Target, a NUDIX domain-containing protein from Streptomyces: MQPRHSLISATDDSSHVSISQAPARAPQGTVLNVVGVHLYLEDAQGRVLLGPRHPDSAYAASMHHFLAGHCERESAKSCLVREAYEEAGLVIDPDAAEFAHLVHLMDAPGGTPRMQIVFRARSWSGTPEVREPDKCTGWRFWDPDELPQQVVPYTRAAIDGIRAGRLYTEMGWA

Starting design, a 68-residue minibinder: MKKTLVKTMKMIVETSADRVKNAAIELANYTGGDDEERERLENRLESSIAKLEEFMKDLDEAIERAMQ

Predicted structure:
């Protein structure tokens, strides 16, 4: 058995993590999806909170993304509220978080399918902090007409979908 | 509102406690021979405990402010 430190660094940081295969079996002929929750935090000027991923991240280094996390044994809204506090010190009433978009993503050819659930919130307590600096190096509100040049592709797709009034986007399936 | 903040902080603490429980169960149920995977599970449990302790302190502070 090879040490997995070098391989784990390739999967440490992202929605690509699927090396834990243990708990539930998919029905025959199906596969489990990783559920990710993403925060579309919208301020009074209609700007959205994004932050650049750490430059050492295995996935999408330095690209801007939503505040996000993976669901474990918890509901998607519970995950979102917990992750917002853990990553940025933001307290979001779960009733203020509304479903906004789903990106059904295949993360690589033959890879792991992912349900990227995006919730929109327009009210919260606190000012965004960098509480996990090894994952994200800053938080800033961006005008969706003037997004940074480097945005994670499915994050950009979700922003575009939300602004167009769409609920659903597929990526990576062809 | 201070009451909404305390309510949401309680939910955050409860969710964090569930994560400790689930991390502990996952580690306890691991019977594989991969030392690296066991270490990953141990680190996850340890990190979840540290976060729960931090959030419990934050909840206490929120409650104290709401009582003033």
């Amino acid at each position: 058995m090879q040490p997995r430190h070098s391989l784990i660094s390739a999967t440490d940081d992202s929605s690509h993590v699927s090396i834990s295969q243990a708990p539930a079996r998919a029905p025959q002929g199906t596969v489990l999806n990783v559920v990710g929750v993403h925060l579309y935090l919208e301020d009074a000027q209609g700007r959205v909170l994004l932050g650049p991923r750490h430059p050492d991240s295995a996935y999408a280094a330095s690209m801007h993304h939503f505040l996000a996390g993976h669901c474990e044994r918890e509901s998607a809204k519970s995950c979102l509220v917990r992750e917002a506090y853990e990553e940025a010190g933001l307290v979001i009433d779960p009733d203020a978080a509304e479903f906004a978009h789903l990106v059904h993503l295949m993360d690589a050819p033959g890879g792991t399918p992912r349900m990227q659930i995006v919730f929109r919130a327009r009210s919260w307590s606190g000012t965004p902090e960098v509480r996990e600096p090894d994952k994200c190096t800053g938080w800033r509100f961006w005008d969706p007409d003037e997004l940074p040049q480097q945005v994670v592709p499915y994050t950009r797709a979700a922003i575009d979908g939300i602004r167009a009034g769409r609920l659903y986007t597929e990526m990576g399936w062809a | 509102m201070k009451k909404t903040l305390v309510k949401t902080m309680k939910m955050i603490v409860e969710t964090s406690a569930d994560r400790v429980k689930n991390a502990a169960i996952e580690l306890a149920n691991y019977t594989g021979g991969d030392d690296e995977e066991r270490e990953r599970l141990e680190n996850r449990l340890e990190s979840s405990i540290a976060k729960l302790e931090e959030f419990m302190k934050d909840l206490d502070e929120a409650i104290e402010r709401a009582m003033q």

The target site has a largely nonpolar patch (Val81, Tyr85, Val91, Pro94), with Asp93 at its edge and a charged region nearby (Glu72, Arg73, Arg82, Glu86). The binder's first helix runs across both regions, while its second meets Glu72, Tyr85, Glu86 and Glu132.

All structures and binding changes here come from computer predictions, not measurements. Each step makes substitutions in the working design, the best binder so far.

## Step 1

Problem: I'm tempted to skip Ser16 to Gln, Glu26 to Asp and Leu59 to Glu. Would I miss a better binder?

Solution: Yes, the trio is predicted to bind better and enters the working design. In the first helix, Gln16 grazes target Arg82 as serine does, while Asp26 comes just within reach of target Arg73, an opposite charge. Position 59, in the second helix, stays out of contact, and binder Arg44 loses its salt bridge to target Glu72. These contacts do not readily explain the gain.

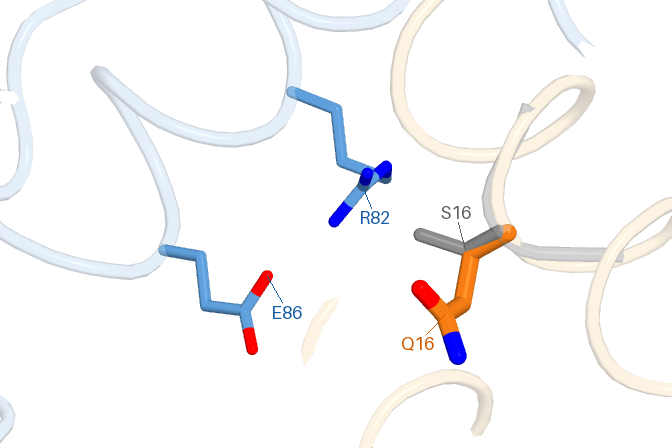
Ser16 to Gln, with the old side chain in gray, the new in orange, and target Arg82 and Glu86 in blue. Each close-up shows one of several predicted models, with close polar atoms joined by dashes; the text follows the consensus of the predictions, so the two can differ.

## Step 2

Problem: If we change Thr8 to Phe, do we lose affinity?

Solution: Yes, predicted affinity falls, so Thr8 stays. This first-helix threonine rests on target Val91, and the ring also reaches Asp93 and Pro94. However, binder Thr4 loses target Asp93 and binder Met11 loses target Ser78, suggesting that the added bulk displaces its neighbors.

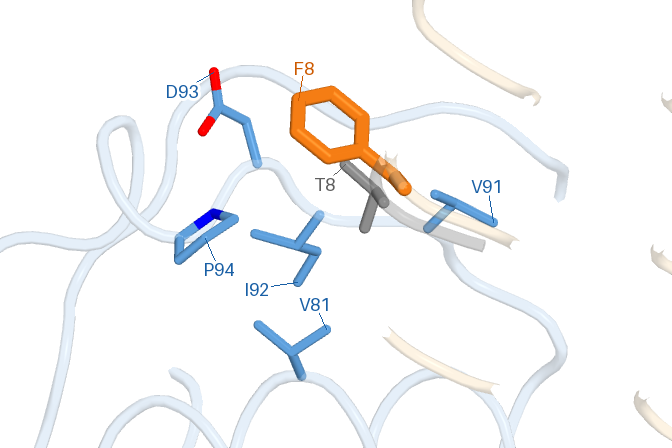
Thr8 to Phe beside target Val91, Asp93 and Pro94.

## Step 3

Problem: Does Leu5 to Val gain or lose affinity compared with the working design?

Solution: It gains predicted affinity and is kept. Both side chains lie against target Val91 from the start of the first helix. Valine preserves that nonpolar pairing with less bulk, but the contacts leave its advantage unexplained.

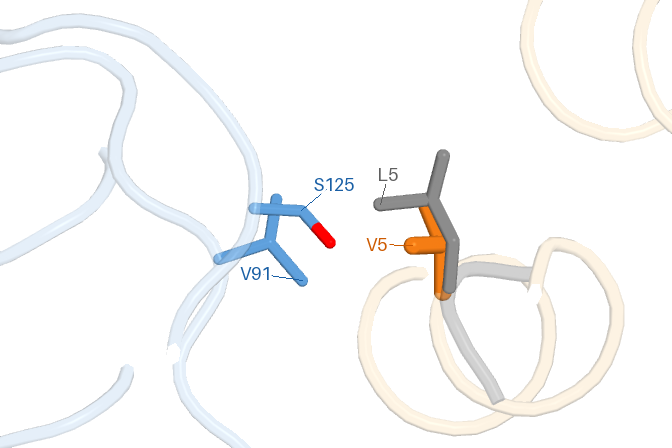
Leu5 to Val near target Val91 and Ser125.

## Step 4

Problem: With Ile12 to Tyr, Thr15 to Trp and Arg19 to Lys, does the binder hold the target more tightly?

Solution: No, modelled binding is far weaker, and the set is dropped. In the working design, Ile12 meets target Val81 and Tyr85, Thr15 meets Arg82, and Arg19 forms salt bridges to Glu72 and Glu86. The variant cannot be placed reliably. Large rings may overcrowd this face of the first helix, though no substitution can be blamed alone.

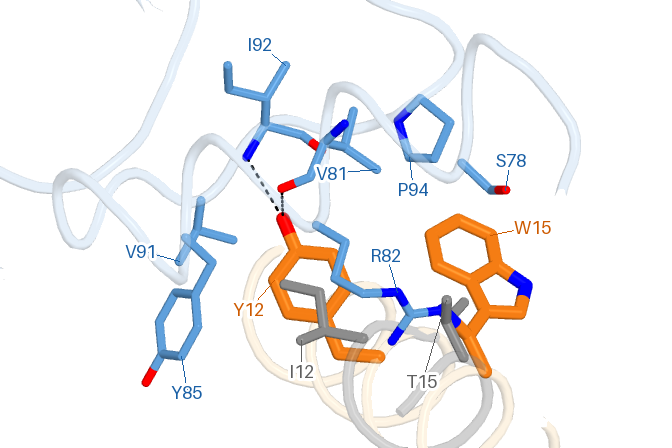
Ile12 to Tyr and Thr15 to Trp, with target Val81, Arg82 and Tyr85.

## Step 5

Problem: Does Thr8 to Gln cost us anything in binding?

Solution: Yes, computed binding weakens, and Thr8 remains. Glutamine keeps target Val91 and adds Asp93, but binder Thr4 and Met11 lose the same contacts as with phenylalanine. A longer side chain seems to fit poorly here, whether polar or nonpolar.

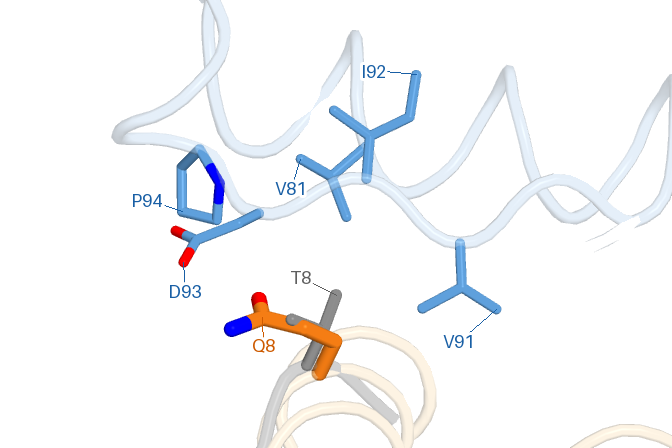
Thr8 to Gln beside target Val91 and Asp93.

## Step 6

Problem: Would passing over Thr8 to Glu, Arg19 to Leu, Asp26 to Glu and Lys51 to Met mean missing a better binder?

Solution: No, drop them; predicted binding declines sharply. Leucine and methionine cannot replace the salt bridges from Arg19 to target Glu72 and Glu86, or from second-helix Lys51 to target Glu86 and Glu132. Glu8 puts a charge where threonine meets target Val91, and Glu26 lengthens the partner of target Arg73. Lost charge pairing is a plausible cause, but there is no dependable model of this complex.

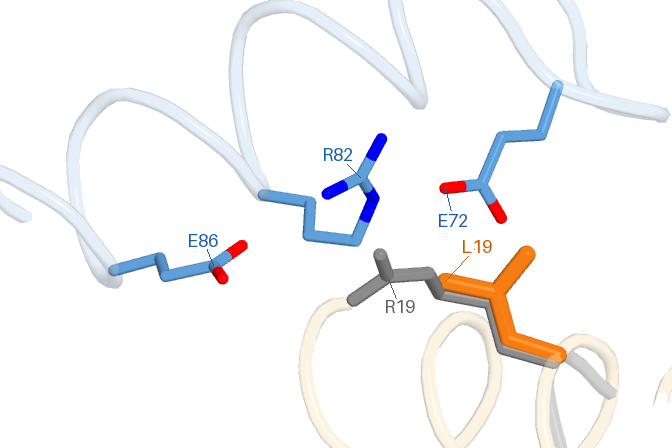
Arg19 to Leu, overlaid on the earlier design's pose, with target Glu72, Arg82 and Glu86.

## Step 7

Problem: If we change Met11 to Phe, Arg19 to Asp and Glu54 to Trp, do we lose affinity?

Solution: Yes, expected affinity falls steeply, and the working design stands. There, Met11 touches target Ser78 and Pro94, and second-helix Glu54 pairs with target Arg131. Tryptophan removes that charge, while Asp19 could repel target Glu72 and Glu86, the acids Arg19 attracts. The variant's placement is uncertain, so this remains inference.

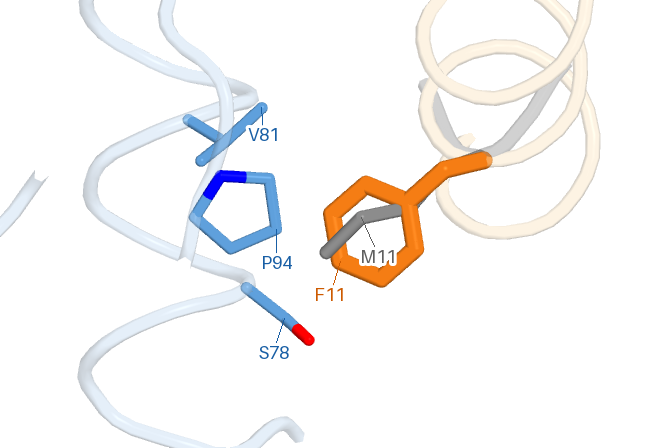
Met11 to Phe, overlaid on the earlier design's pose, with target Ser78, Val81 and Pro94.

## Step 8

Problem: Does the variant with Thr15 to Ile and Phe55 to Tyr bind more tightly than the working design?

Solution: Yes, it is predicted to bind more tightly, and both substitutions carry forward. Ile15 keeps target Arg82 and adds Ser78, perhaps because it offers more nonpolar surface. In the second helix, Tyr55 retains target Tyr85 but leaves Glu86. The pair comes out ahead even though binder Glu54 and Asp58 lose their salt bridges to target Arg131.

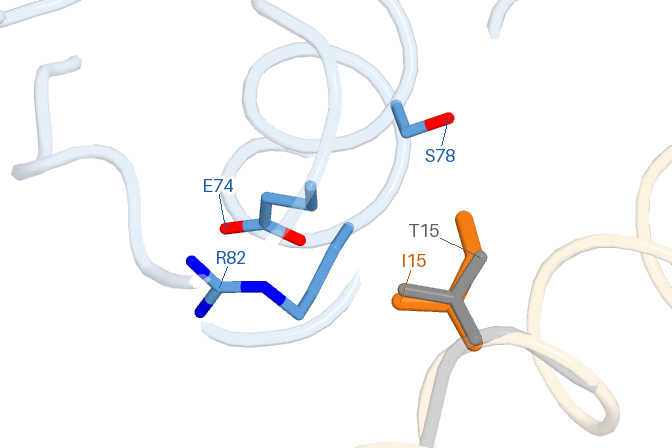
Thr15 to Ile among target Glu74, Ser78 and Arg82.

## Step 9

Problem: Is there any binding cost to changing Arg44 to Lys?

Solution: No, modelled binding holds about level, and Arg44 stays. This second-helix arginine sits near the like charge of target Arg73, whereas lysine pairs with target Glu72. The new salt bridge brings no clear benefit, possibly because water competes for these charges.

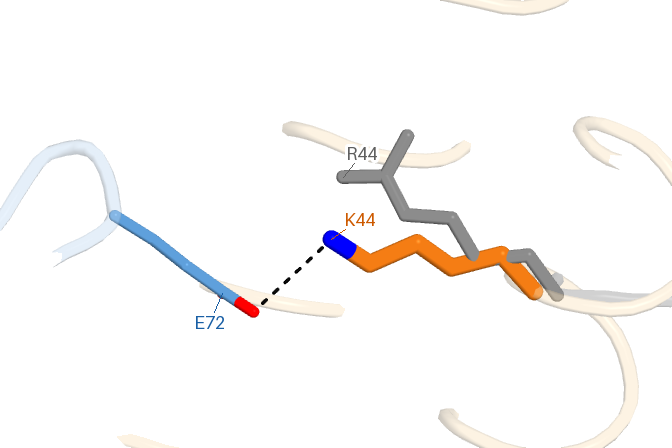
Arg44 to Lys with target Glu72.

## Step 10

Problem: I'm tempted to leave out Thr8 to Ile, Ile12 to Leu and Lys51 to His. Would I miss a better binder?

Solution: No, leave them out; predicted binding is much weaker. Ile8 extends beyond target Val91 to Ile92 and Asp93, and Leu12 adds target Arg82. Yet His51 only brushes target Glu86, where lysine makes a salt bridge, and binder Thr4 and Met11 again lose contacts. Crowding and lost charge pairing may both contribute.

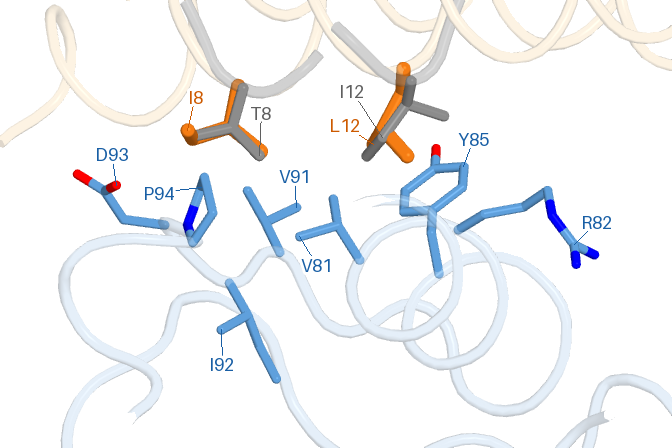
Thr8 to Ile and Ile12 to Leu, with target Arg82, Tyr85, Val91 and Asp93.

## Step 11

Problem: If we change Ile12 to Val, Asp26 to Phe and Tyr55 to Phe, do we lose affinity?

Solution: Yes, computed affinity drops greatly, so none is kept. The shorter Val12 holds target Tyr85 but loses Val81. Phe26 gives up the salt bridge to target Arg73, which also parts from binder Asn22. Phe55 regains target Glu86, apparently too little to compensate.

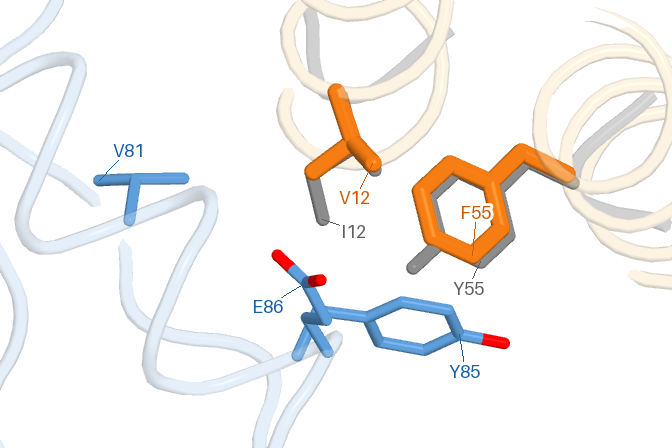
Ile12 to Val and Tyr55 to Phe, with target Val81, Tyr85 and Glu86.

## Step 12

Problem: Taken together, do Thr4 to Arg, Thr8 to Val, Glu37 to Lys and Ser48 to Val gain or lose affinity?

Solution: They gain predicted affinity and join the working design. Arg4 turns a simple contact with target Asp93 into a salt bridge, and binder Lys7 pairs with that acid too. Val8, threonine-sized but nonpolar, covers target Ile92 and Asp93 as well as Val91, although binder Met11 loses target Ser78 and Val81. Second-helix positions 37 and 48 make no lasting contact before or after. Positions 4 and 8 are thus the likelier contributors, but neither is tested alone.

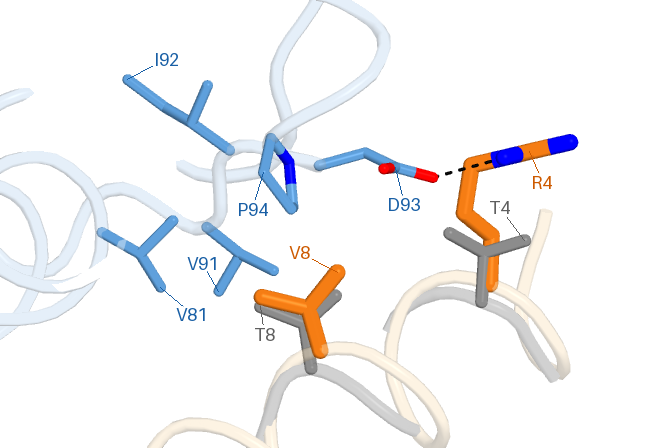
Thr8 to Val and Thr4 to Arg beside target Val91, Ile92 and Asp93.

## Step 13

Problem: Is binding tighter with Ile12 to Leu, Ile15 to His, Arg44 to Tyr and Tyr55 to Ile?

Solution: No, it is modelled as weaker, and the set is dropped. Leu12 adds target Arg82, His15 trades target Ser78 for a hydrogen bond to Glu74, and Ile55 stays on target Tyr85. Tyr44 hydrogen-bonds to target Glu72 in place of a salt bridge, and binder Asn22 gains a backbone hydrogen bond with target Arg73. The new polar contacts may not repay the cost of shedding water.

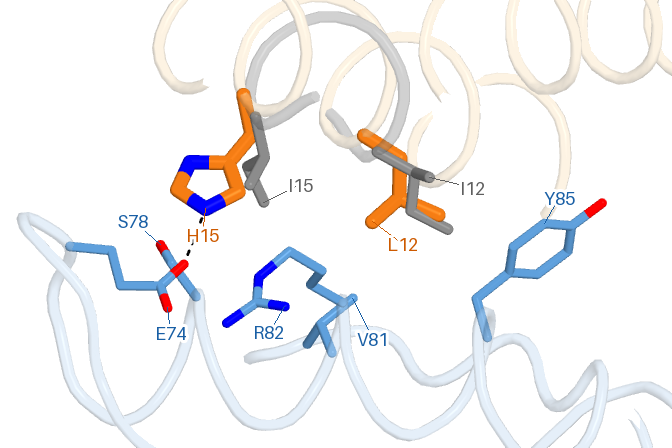
Ile15 to His and Ile12 to Leu among target Glu74, Ser78, Arg82 and Tyr85.

## Step 14

Problem: Do Asn22 to Ser and Asp26 to Leu cost us any binding?

Solution: Yes, predicted binding suffers, so Asn22 and Asp26 remain. Both engage target Arg73 from late in the first helix. The smaller serine scarcely reaches it, and uncharged leucine loses the salt bridge, suggesting that this arginine is worth holding.

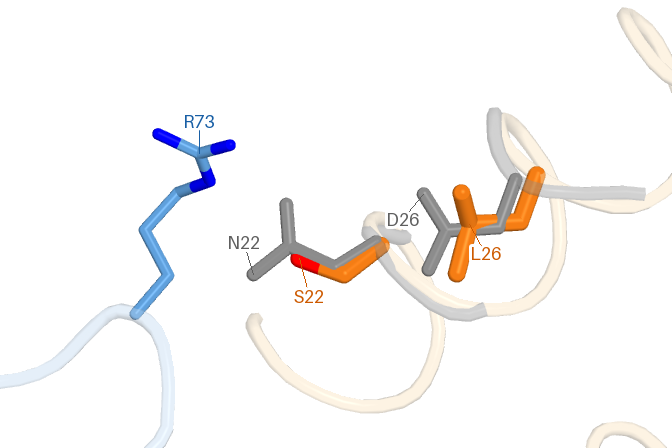
Asn22 to Ser and Asp26 to Leu with target Arg73.

## Step 15

Problem: Suppose I skip Val5 to Thr and Val8 to Thr. Am I missing a better binder?

Solution: No, skip them; computed binding declines. Thr5 hydrogen-bonds to target Ser125, which valine only skims. However, Thr8 keeps target Val91 while losing Ile92 and Asp93, and binder Lys7 loses its bridge to Asp93. As the shapes are similar, this end of the helix seems to prefer nonpolar groups at one or both positions.

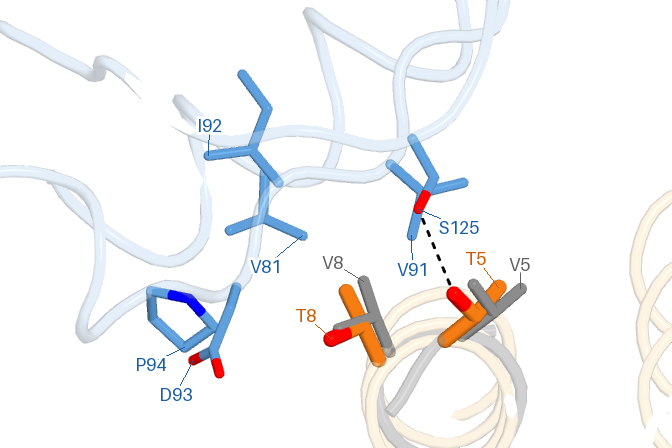
Val8 to Thr and Val5 to Thr near target Val91, Asp93 and Ser125.

## Step 16

Problem: If we change Met11 to Phe by itself, do we lose affinity?

Solution: No, predicted affinity is about the same, and Met11 stays. The ring keeps target Pro94 and adds Ser78 and Val81, perhaps offset by binder Lys7 losing target Asp93. This points toward Asp19 or Trp54 as the trouble in step 7, although the surrounding design differs.

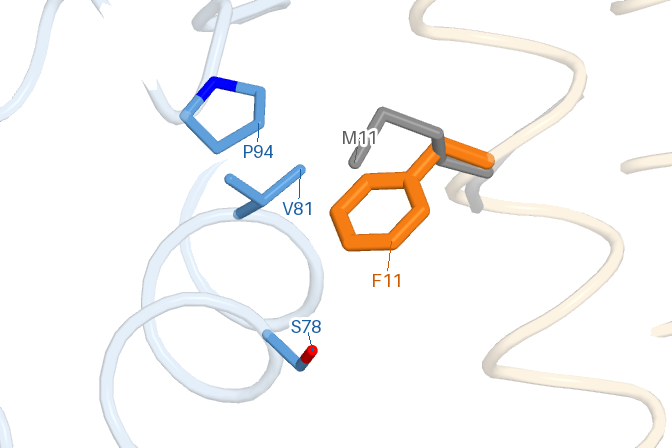
Met11 to Phe with target Ser78, Val81 and Pro94.

## What the target wants

The best design comes from step 12 and is predicted to bind far better than the start, with a confidently modelled interface: MKKRVVKVMKMIVEIQADRVKNAAIDLANYTGGDDEKRERLENRLESVIAKLEEYMKDEDEAIERAMQ

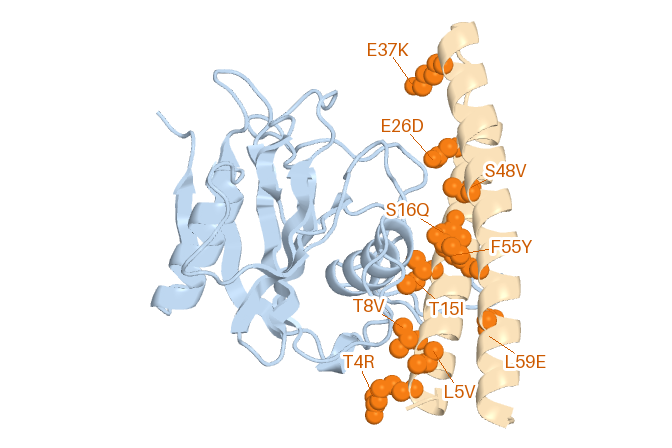
The final complex, with the target pale blue, the binder pale orange, and side chains that differ from the start as orange spheres.

The predictions favor modestly sized nonpolar side chains along the binder's first helix: Val8 against target Val91 and Ile92, Ile12 against Val81 and Tyr85, and Ile15 against Ser78 and Arg82. Valine is preferred to leucine at position 5, while position 11 accepts methionine or phenylalanine over target Pro94. Binder Met9, Tyr55 and Asp58 surround target Tyr85, with Asp58 supplying a hydrogen bond.

Around this patch, they favor complementary charges: binder Arg4 and Lys7 for target Asp93, Arg19 for target Glu72 and Glu86, arginine or lysine at 44 for Glu72, and Lys51 beside Glu86. Binder Asp26, supported by Asn22, holds target Arg73.

They disfavor long or bulky residues at binder position 8, and combinations that replace Ile12 or Arg19 or remove the charge at 26 or 51, though those effects are seen only in groups. Extra contacts alone do not ensure better predicted binding, especially when neighbors lose theirs.